The target is a DinB-like domain-containing protein from Bacteroidota, and its sequence here may represent just one domain.

Target sequence: MRPLPSDYSPFSETYVSLVETGDIKKMMTDSLPAMSAFLSTITEEKADYAYASGKWTVKQLLQHTIDTEKVFAYRAMCFARGEKQPLPGFDQDDYAAHVDVSGRSLAGLKEEMLLARKLTIMLFEPLSDEALNERGVASDHDVTVLALGYILLGHWRHHESILKGKYGL

Starting minibinder, 77 residues: QKIDYEGKTYTYEELEEALDKAVKIKNKKEKLELADLVGKIAIKARHDAKEPEEKKKAEKLSKFYLERLEEILDLNR

Backbone model:
């Protein structure tokens, strides 16, 4: 099952488009060993590397993916639980400006990303098809629980592709 | 060919021009409002297209939208 165009903001199309149509729960479960395998290839030598001026370092990028995973999972939880109030947006530029990874190890960031994904898997695993179709408002756009699942998978795939390509990892 | 969306009609060329314009808009709210509108139209067109030629045009527009969206939203930070 795949989200319809009306089930997410067009600004999420980049992420949804990176995910094949399939069983969201199976895709999430399968993502964990793939994510672990890729993260294991990133060495300390690259931890503070940015591929160009003004771009995130590897640690900053990982922190961004952790933060974003938590936001999307939180929204999915709220809407699966029947939340009727609009949820606020989060401004990636503002969050990035306040991110300080100097106290974070690369190993700790890798561990936290895997833990965040494990929690997302646990959130989605018991959800019925009805719960996956629950709809709410976040960042002034309608979004379904199912669409949030596609978005968070695609968001990681987007950044994994950038790490492999532009960062040479 | 034209796309009907919420009582208005658009050509594929108009939508591509609007995306290029959105890239250059300085006011963040105005930029995002235009990109949001074009994105909704592009996604609807791709979803609704039935005939091979229309599918091809809708896919081209969707690819164009995704390329411009990377710049509009600064997705490659």
């Amino acid at each position: 099952m795949r989200p319809l165009p009306s089930d997410y903001s067009p600004f999420s199309e980049t992420y949804v488009s990176l995910v094949e149509t399939g069983d969201i729960k199976k895709m999430m479960t399968d993502s964990l060993p793939a994510m672990s395998a890729f993260l294991s290839t990133i060495t300390e030598e690259k931890a503070d590397y940015a591929y160009a001026s003004g771009k995130w370092t590897v640690k900053q990028l990982l922190q961004h993916t952790i933060d974003t995973e938590k936001v999307f999972a939180y929204r999915a939880m709220c809407f699966a639980r029947g939340e009727k109030q609009p949820l606020p947006g989060f401004d990636q530029d503002d969050y990035a400006a306040h991110v300080d990874v100097s106290g974070r190890s690369l190993a700790g960031l890798k561990e936290e990303m895997l833990l965040a994904r494990k929690l997302t898997i646990m959130l989605f695993e018991p959800l019925s098809d009805e719960a996956l179709n629950e709809r709410g408002v976040a960042s002034d756009h309608d979004v379904t629980v199912l669409a949030l699942g596609y978005i968070l998978l695609g968001h990681w795939r987007h950044h994994e592709s950038i790490l492999k390509g532009k960062y040479g990892l | 060919q034209k796309i009907d969306y919420e009582g208005k009609t658009y050509t594929y060329e108009e939508l591509e021009e609007a995306l290029d314009k959105a890239v250059k808009i300085k006011n963040k709210k105005e930029k995002l409002e235009l990109a949001d509108l074009v994105g909704k139209i592009a996604i609807k067109a791709r979803h609704d297209a039935k005939e091979p030629e229309e599918k091809k045009k809708a896919e081209k527009l969707s690819k164009f939208y995704l390329e411009r969206l990377e710049e509009i939203l600064d997705l490659n930070r």

The site centres on the target's helical Pro10, Phe11, Glu13 and Thr14, with Leu4 and Pro5 in a preceding loop and His141 on a strand. The binder faces it with helices 2 and 3, while its tail reaches target Tyr51, Trp56, Asp93 and His158.

None of these binders has been made or assayed; all structures and outcomes are computed. Each mutant carries binder substitutions and is compared with its parent, the best design so far, called the reference.

## Mutant 1

Problem: What does Leu66His do in helix 3?

Solution: It underperforms badly in silico. Leucine lies against target Glu13 and Thr14. Histidine keeps both contacts and hydrogen-bonds to Thr14, but binder Tyr65 loses its hydrogen bond to target Pro10. The new bond may not repay the cost of partly burying a polar ring.

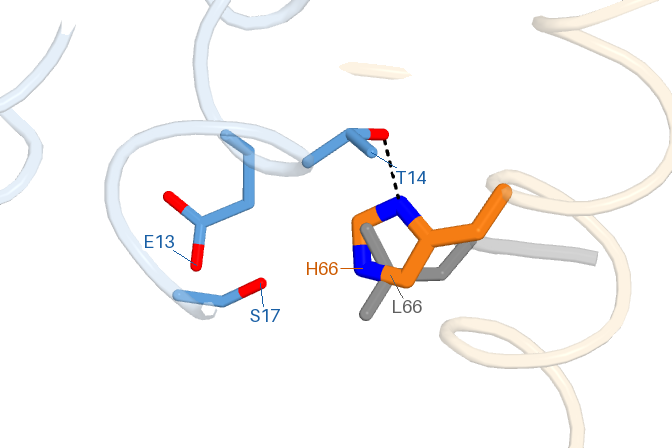
Leu66His beside target Glu13, Thr14 and Ser17, with the old side chain gray, the new one orange and target residues blue. The close-ups each come from a single predicted structure, whose polar contacts are dashed; the text goes by what most predictions agree on, which may be fewer bonds.

## Mutant 2

Problem: How does Tyr65Phe, in helix 3, fare?

Solution: The modelled interaction gets stronger, and this becomes the reference. Removing the hydroxyl ends the hydrogen bond to the backbone of target Pro10, but the ring stays on Pro10 and also meets Glu13. Binder Asn76 leaves target Ile162. Ring packing seems to matter more here than the hydrogen bond.

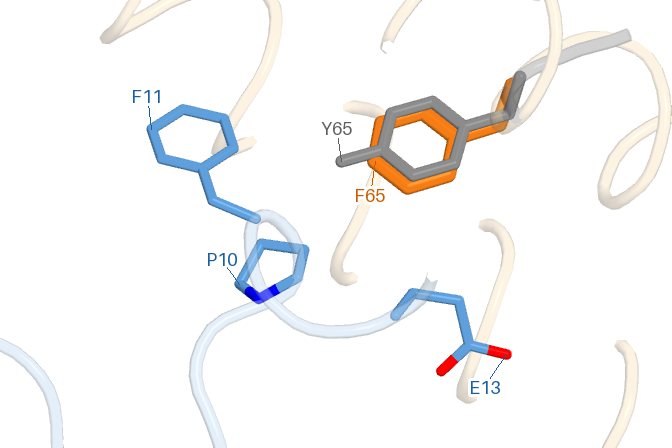
Tyr65Phe with target Pro10, Phe11 and Glu13.

## Mutant 3

Problem: What follows from Ile43Leu in helix 2?

Solution: It is predicted to be helpful and is carried forward. Both isomers touch target Pro5, Pro10 and Glu13, so the contacts do not explain the gain. Leucine, branching farther from the backbone, may suit the helix better.

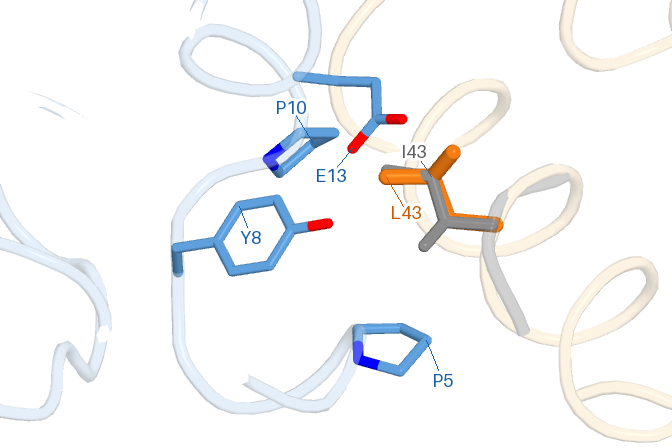
Ile43Leu with target Pro5, Tyr8, Pro10 and Glu13.

## Mutant 4

Problem: What is the effect of Leu37Phe in helix 2?

Solution: It is predicted to be harmless, but is not kept. Neither side chain makes lasting contact with the target, which probably explains the tolerance.

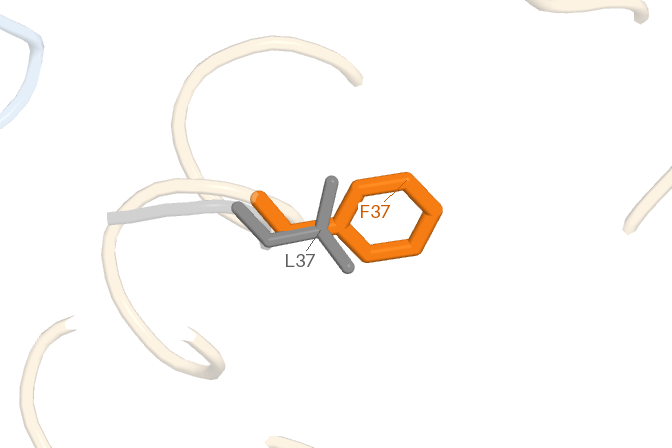
Leu37Phe, with no target residue near enough to draw.

## Mutant 5

Problem: How does Leu66Asn/Asn76Arg, in helix 3 and the tail, compare?

Solution: It is far inferior by the score. Asn66 trades leucine's packing for a hydrogen bond to target Thr14. Arg76 loses the backbone hydrogen bond to target Tyr51 and only grazes the surface around Trp56 and Asp93. Binder Leu75 also leaves Thr14. Either substitution could be responsible.

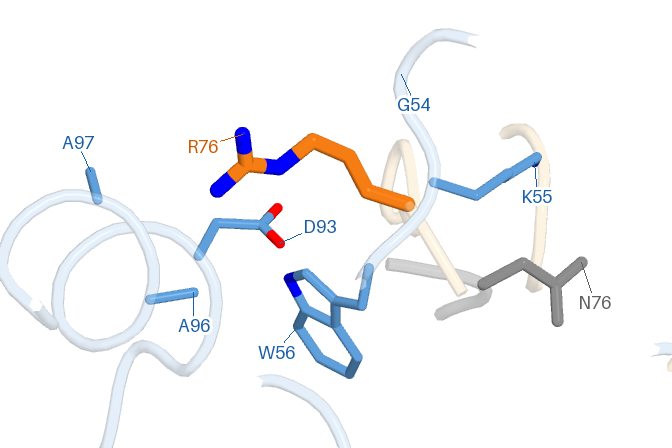
Asn76Arg near target Gly54, Trp56 and Asp93, with the old binder laid onto the new pose.

## Mutant 6

Problem: What happens with His47Arg in helix 2?

Solution: This is expected to be a much weaker binder. Histidine rests on target Leu4 and Pro5, whereas arginine finds no stable partner. Binder Leu43 and Arg46 also lose target Glu13, and binder Leu66 loses Thr14. The compact ring may steady this edge of the interface.

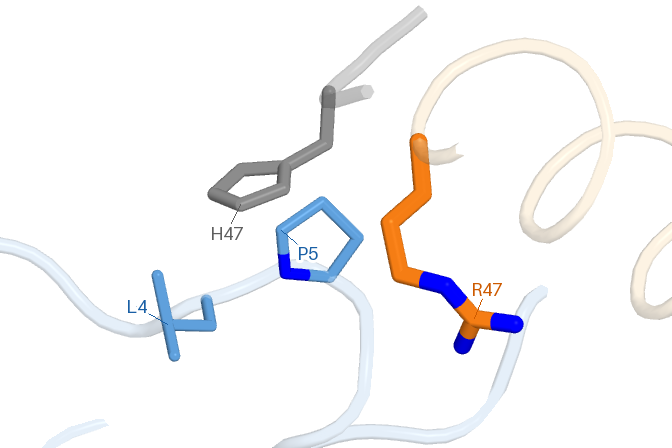
His47Arg beside target Leu4 and Pro5.

## Mutant 7

Problem: Where does Leu32Arg/Leu43Ile, both in helix 2, stand?

Solution: The modelled interaction gets much weaker. Arg32 stays on target Phe11 and adds a salt bridge to Asp93, but Ile43 loses target Glu13 and binder His47 loses target Leu4. Undoing the helpful leucine at 43 probably contributes; the role of a charge beside Phe11 is not isolated.

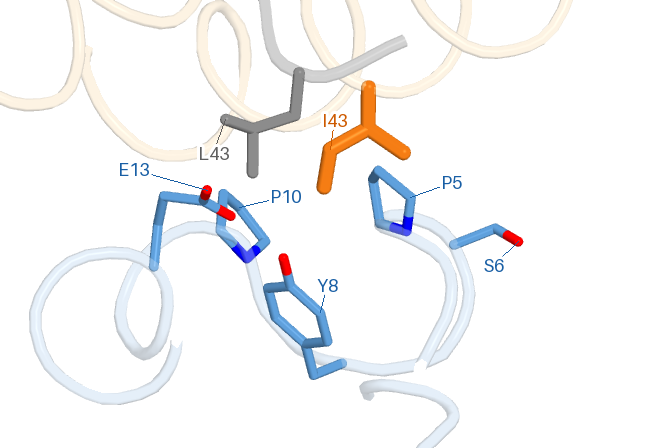
Leu43Ile with target Pro5, Tyr8, Pro10 and Glu13.

## Mutant 8

Problem: What does Asn76Asp do in the tail?

Solution: Predicted binding is about the same, so Asn76 stays. Aspartate retains the backbone hydrogen bond to target Tyr51 and adds salt bridges to Lys55 and Lys166. Competition from water may cancel their benefit.

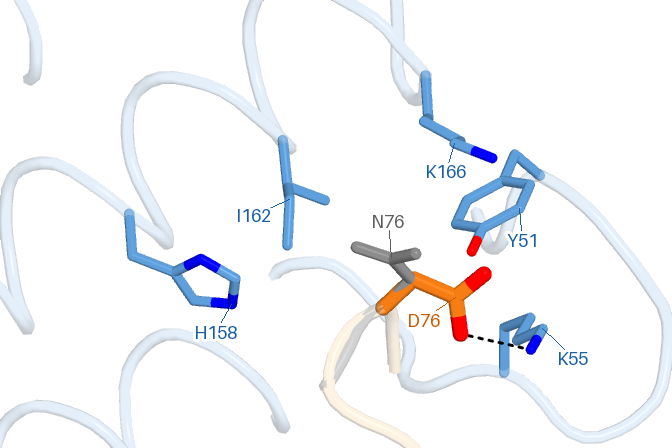
Asn76Asp with target Tyr51, Lys55 and Lys166.

## Mutant 9

Problem: How does Asp36Asn/Lys40Glu fare in helix 2?

Solution: The pair is predicted to be very harmful. Packing on target Phe11 and Pro10 persists, while the hydrogen bond to target His141 passes from binder position 36 to 40. The site may prefer the acid at 36, although losing Lys40 could also matter.

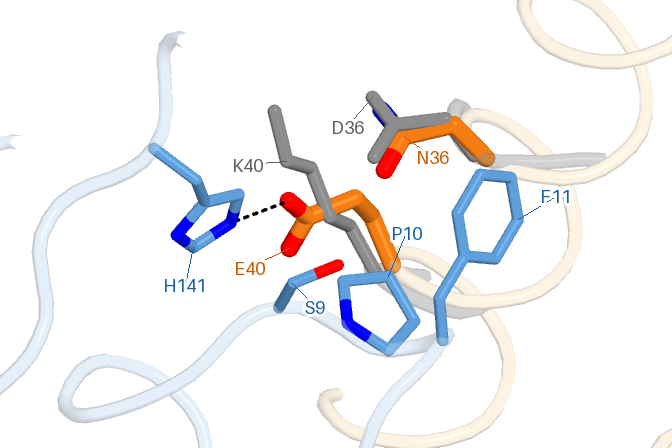
Asp36Asn/Lys40Glu with target Pro10, Phe11 and His141.

## Mutant 10

Problem: What comes of Ala35Glu/Leu66Phe, spanning helices 2 and 3?

Solution: In silico, it underperforms by a wide margin. Glu35 puts a charge against target Phe11, where alanine offers a methyl group. Phe66 keeps target Glu13 but loses Thr14, and binder Leu73 leaves Phe11. Charge, bulk or both may be at fault.

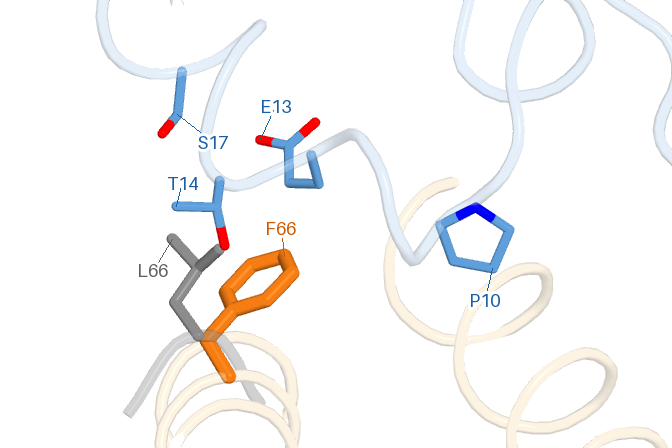
Leu66Phe with target Pro10, Glu13, Thr14 and Ser17.

## Mutant 11

Problem: How does Leu69Val, in helix 3, compare?

Solution: It is level by the score and is not adopted. The shorter valine still reaches target Phe11, which binder Phe65 now touches too. Either nonpolar side chain apparently serves.

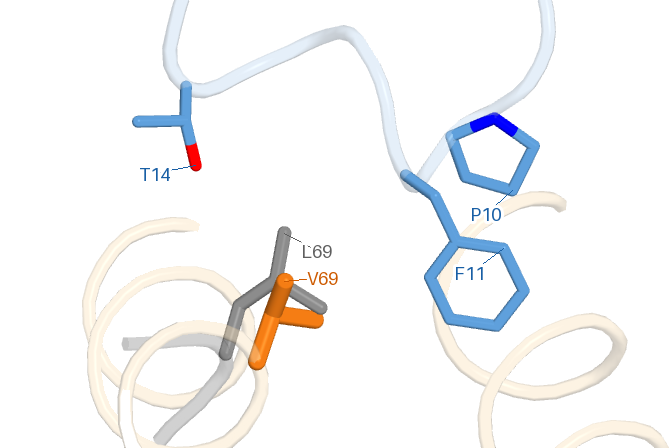
Leu69Val with target Pro10, Phe11 and Thr14.

## Mutant 12

Problem: What does Leu66His do with binder Phe65 and Leu43 in place?

Solution: Again, a much weaker binder is expected. Histidine hydrogen-bonds to target Thr14 but gives up leucine's contact with Glu13. Binder Leu43 also loses Glu13, and His47 leaves target Leu4 and Pro5, suggesting that a poor fit here disturbs the neighbouring helix.

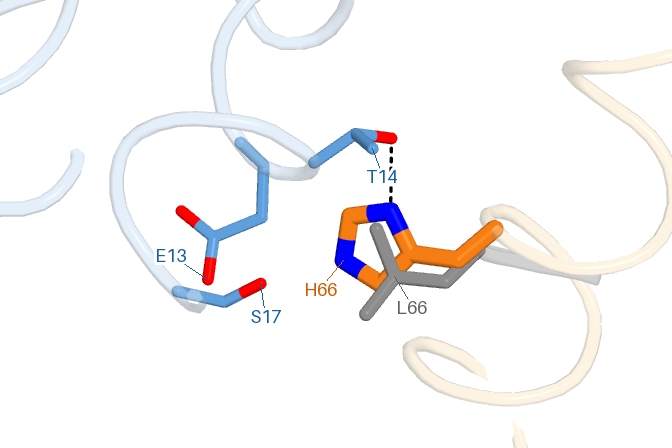
Leu66His with target Glu13, Thr14 and Ser17.

## Mutant 13

Problem: What is the effect of Gly39Asn in helix 2?

Solution: It is predicted to be severely harmful. Glycine just brushes target Pro10, perhaps leaving little room for a side chain. The mutant cannot be placed reliably on the target, so crowding remains an inference.

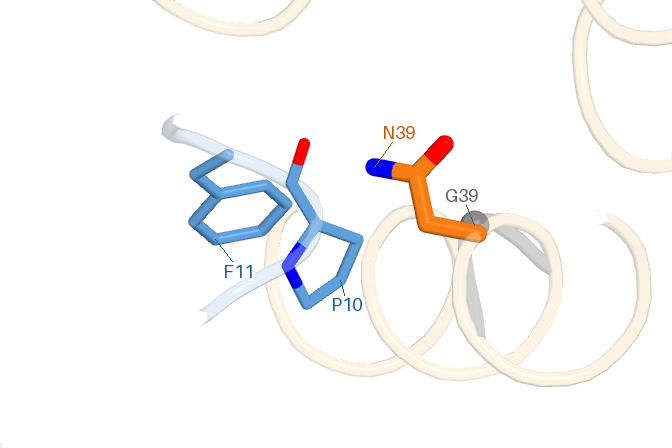
Gly39Asn laid onto the earlier design's pose, near target Pro10 and Phe11.

## Mutant 14

Problem: What happens with Gly39Met/Leu43Phe in helix 2?

Solution: By the score, it is greatly inferior. Both positions face target Pro10 in the reference, and both grow larger. Overfilling is plausible, but the mutant's placement is too uncertain to assign contacts, and neither substitution is isolated.

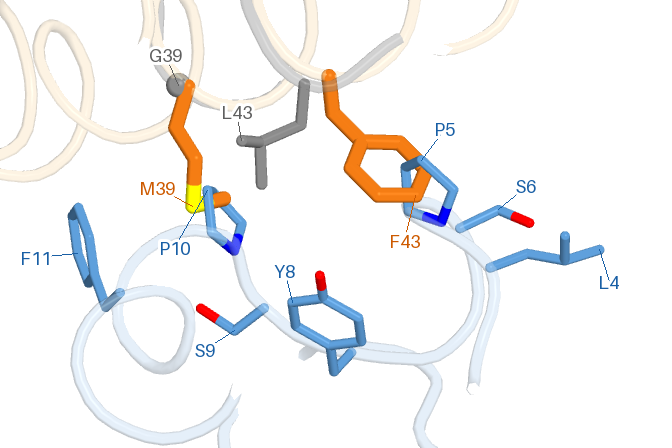
Gly39Met/Leu43Phe laid onto the earlier design's pose, near target Pro5, Tyr8, Pro10 and Phe11.

## Mutant 15

Problem: How does Leu32Met fare in helix 2?

Solution: The modelled interaction hardly changes, and leucine stays. Both residues lie against target Phe11, whose ring seems to accept either nonpolar partner.

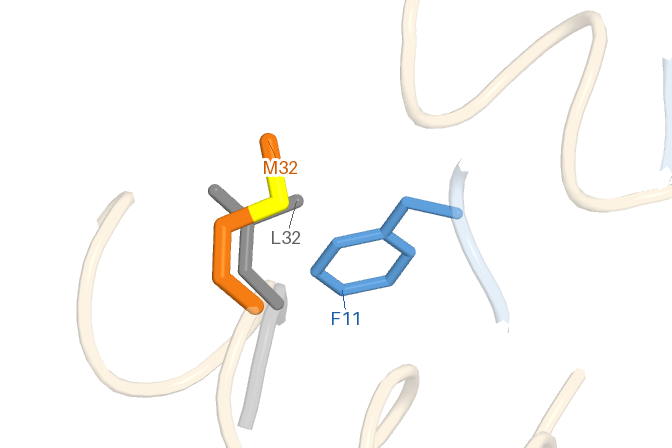
Leu32Met beside target Phe11.

## Mutant 16

Problem: What follows from Asp36Glu/Gly39Ala in helix 2?

Solution: The pair underperforms heavily in silico. Glu36 keeps aspartate's contact with target Phe11 and hydrogen bond to His141, adding packing on Pro10 and His141. Ala39 now sits against Pro10, while binder Phe65 loses that contact. Even a methyl group may act as a wedge here.

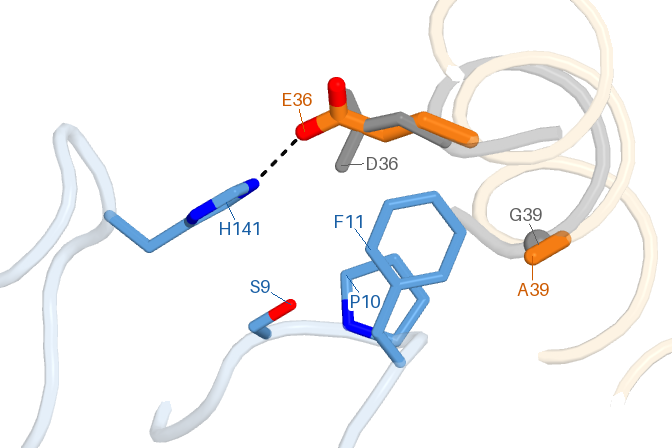
Asp36Glu/Gly39Ala with target Pro10, Phe11 and His141.

## Mutant 17

Problem: Where does Asp36Glu/Ser62His, spanning helices 2 and 3, stand?

Solution: It is superior by the score and becomes the reference. The longer Glu36 again adds packing on target Pro10 and His141. Where serine has no steady partner, His62 lies against target Glu13 and hydrogen-bonds to it, while binder Arg46 loses its salt bridge there. Neither substitution earns sole credit, but Ala39 now looks the likelier cause of the previous mutant's decline.

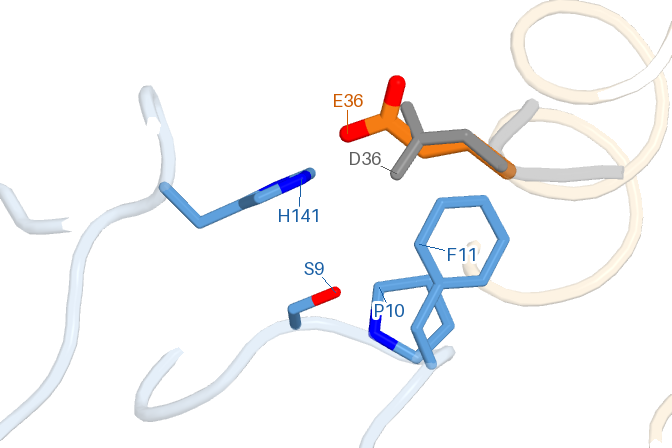
Asp36Glu with target Pro10, Phe11 and His141.

## Mutant 18

Problem: What does Leu32Met do alongside binder Glu36 and His62?

Solution: It is again predicted to be neutral and is not kept. Methionine simply takes over leucine's nonpolar contact with target Phe11.

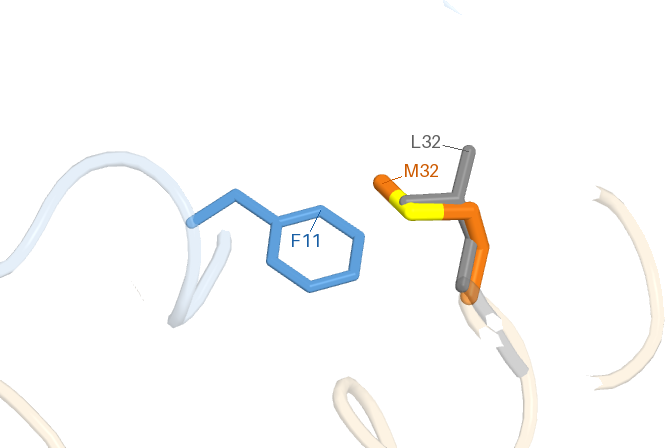
Leu32Met next to target Phe11.

## What the predictions favor

The best design is mutant 17, carrying Asp36Glu/Ile43Leu/Ser62His/Tyr65Phe. It is expected to be a far stronger binder than the start, and its interface is modelled with confidence.

Final sequence: QKIDYEGKTYTYEELEEALDKAVKIKNKKEKLELAELVGKIALKARHDAKEPEEKKKAEKLHKFFLERLEEILDLNR

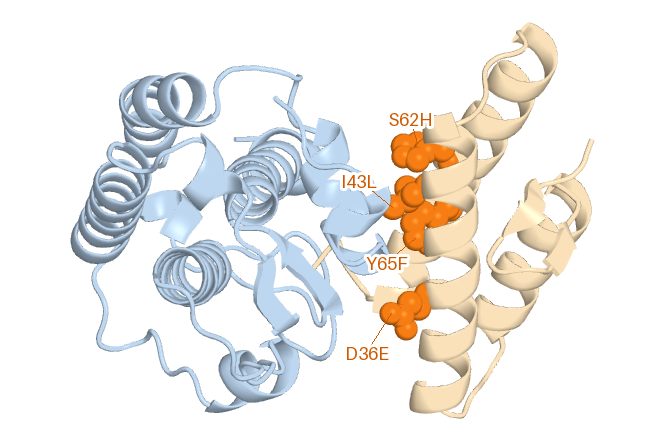
The final complex, with the target pale blue, the binder pale orange and side chains that differ from the start as orange spheres.

The predictions favor a close, largely nonpolar fit around target Pro10 and Phe11. Binder Leu32, Ala35, Leu69 and Leu73 cover Phe11, with methionine tolerated at 32 and valine at 69. Binder Lys40, Leu43 and Phe65 meet Pro10, with leucine preferred to isoleucine at 43 and phenylalanine to tyrosine at 65. Glycine fares best at 39, leucine at 66 against target Glu13 and Thr14, and histidine at 47 against target Leu4 and Pro5.

Around this core, binder Glu36 and His62 are favored as a pair, hydrogen-bonding to target His141 and Glu13 respectively. The tail makes backbone hydrogen bonds to target Tyr51, Lys55 and His158, while its Arg77 rests on Trp56 and pairs with Asp93.

The predictions argue against adding a side chain at binder position 39, a polar residue at 66 or arginine at 47. Charges at 32 or 35, and moving the acid from 36 to 40, are suspect, though seen only in double mutants. An extra hydrogen bond or salt bridge does not by itself promise stronger predicted binding, especially when packing is lost.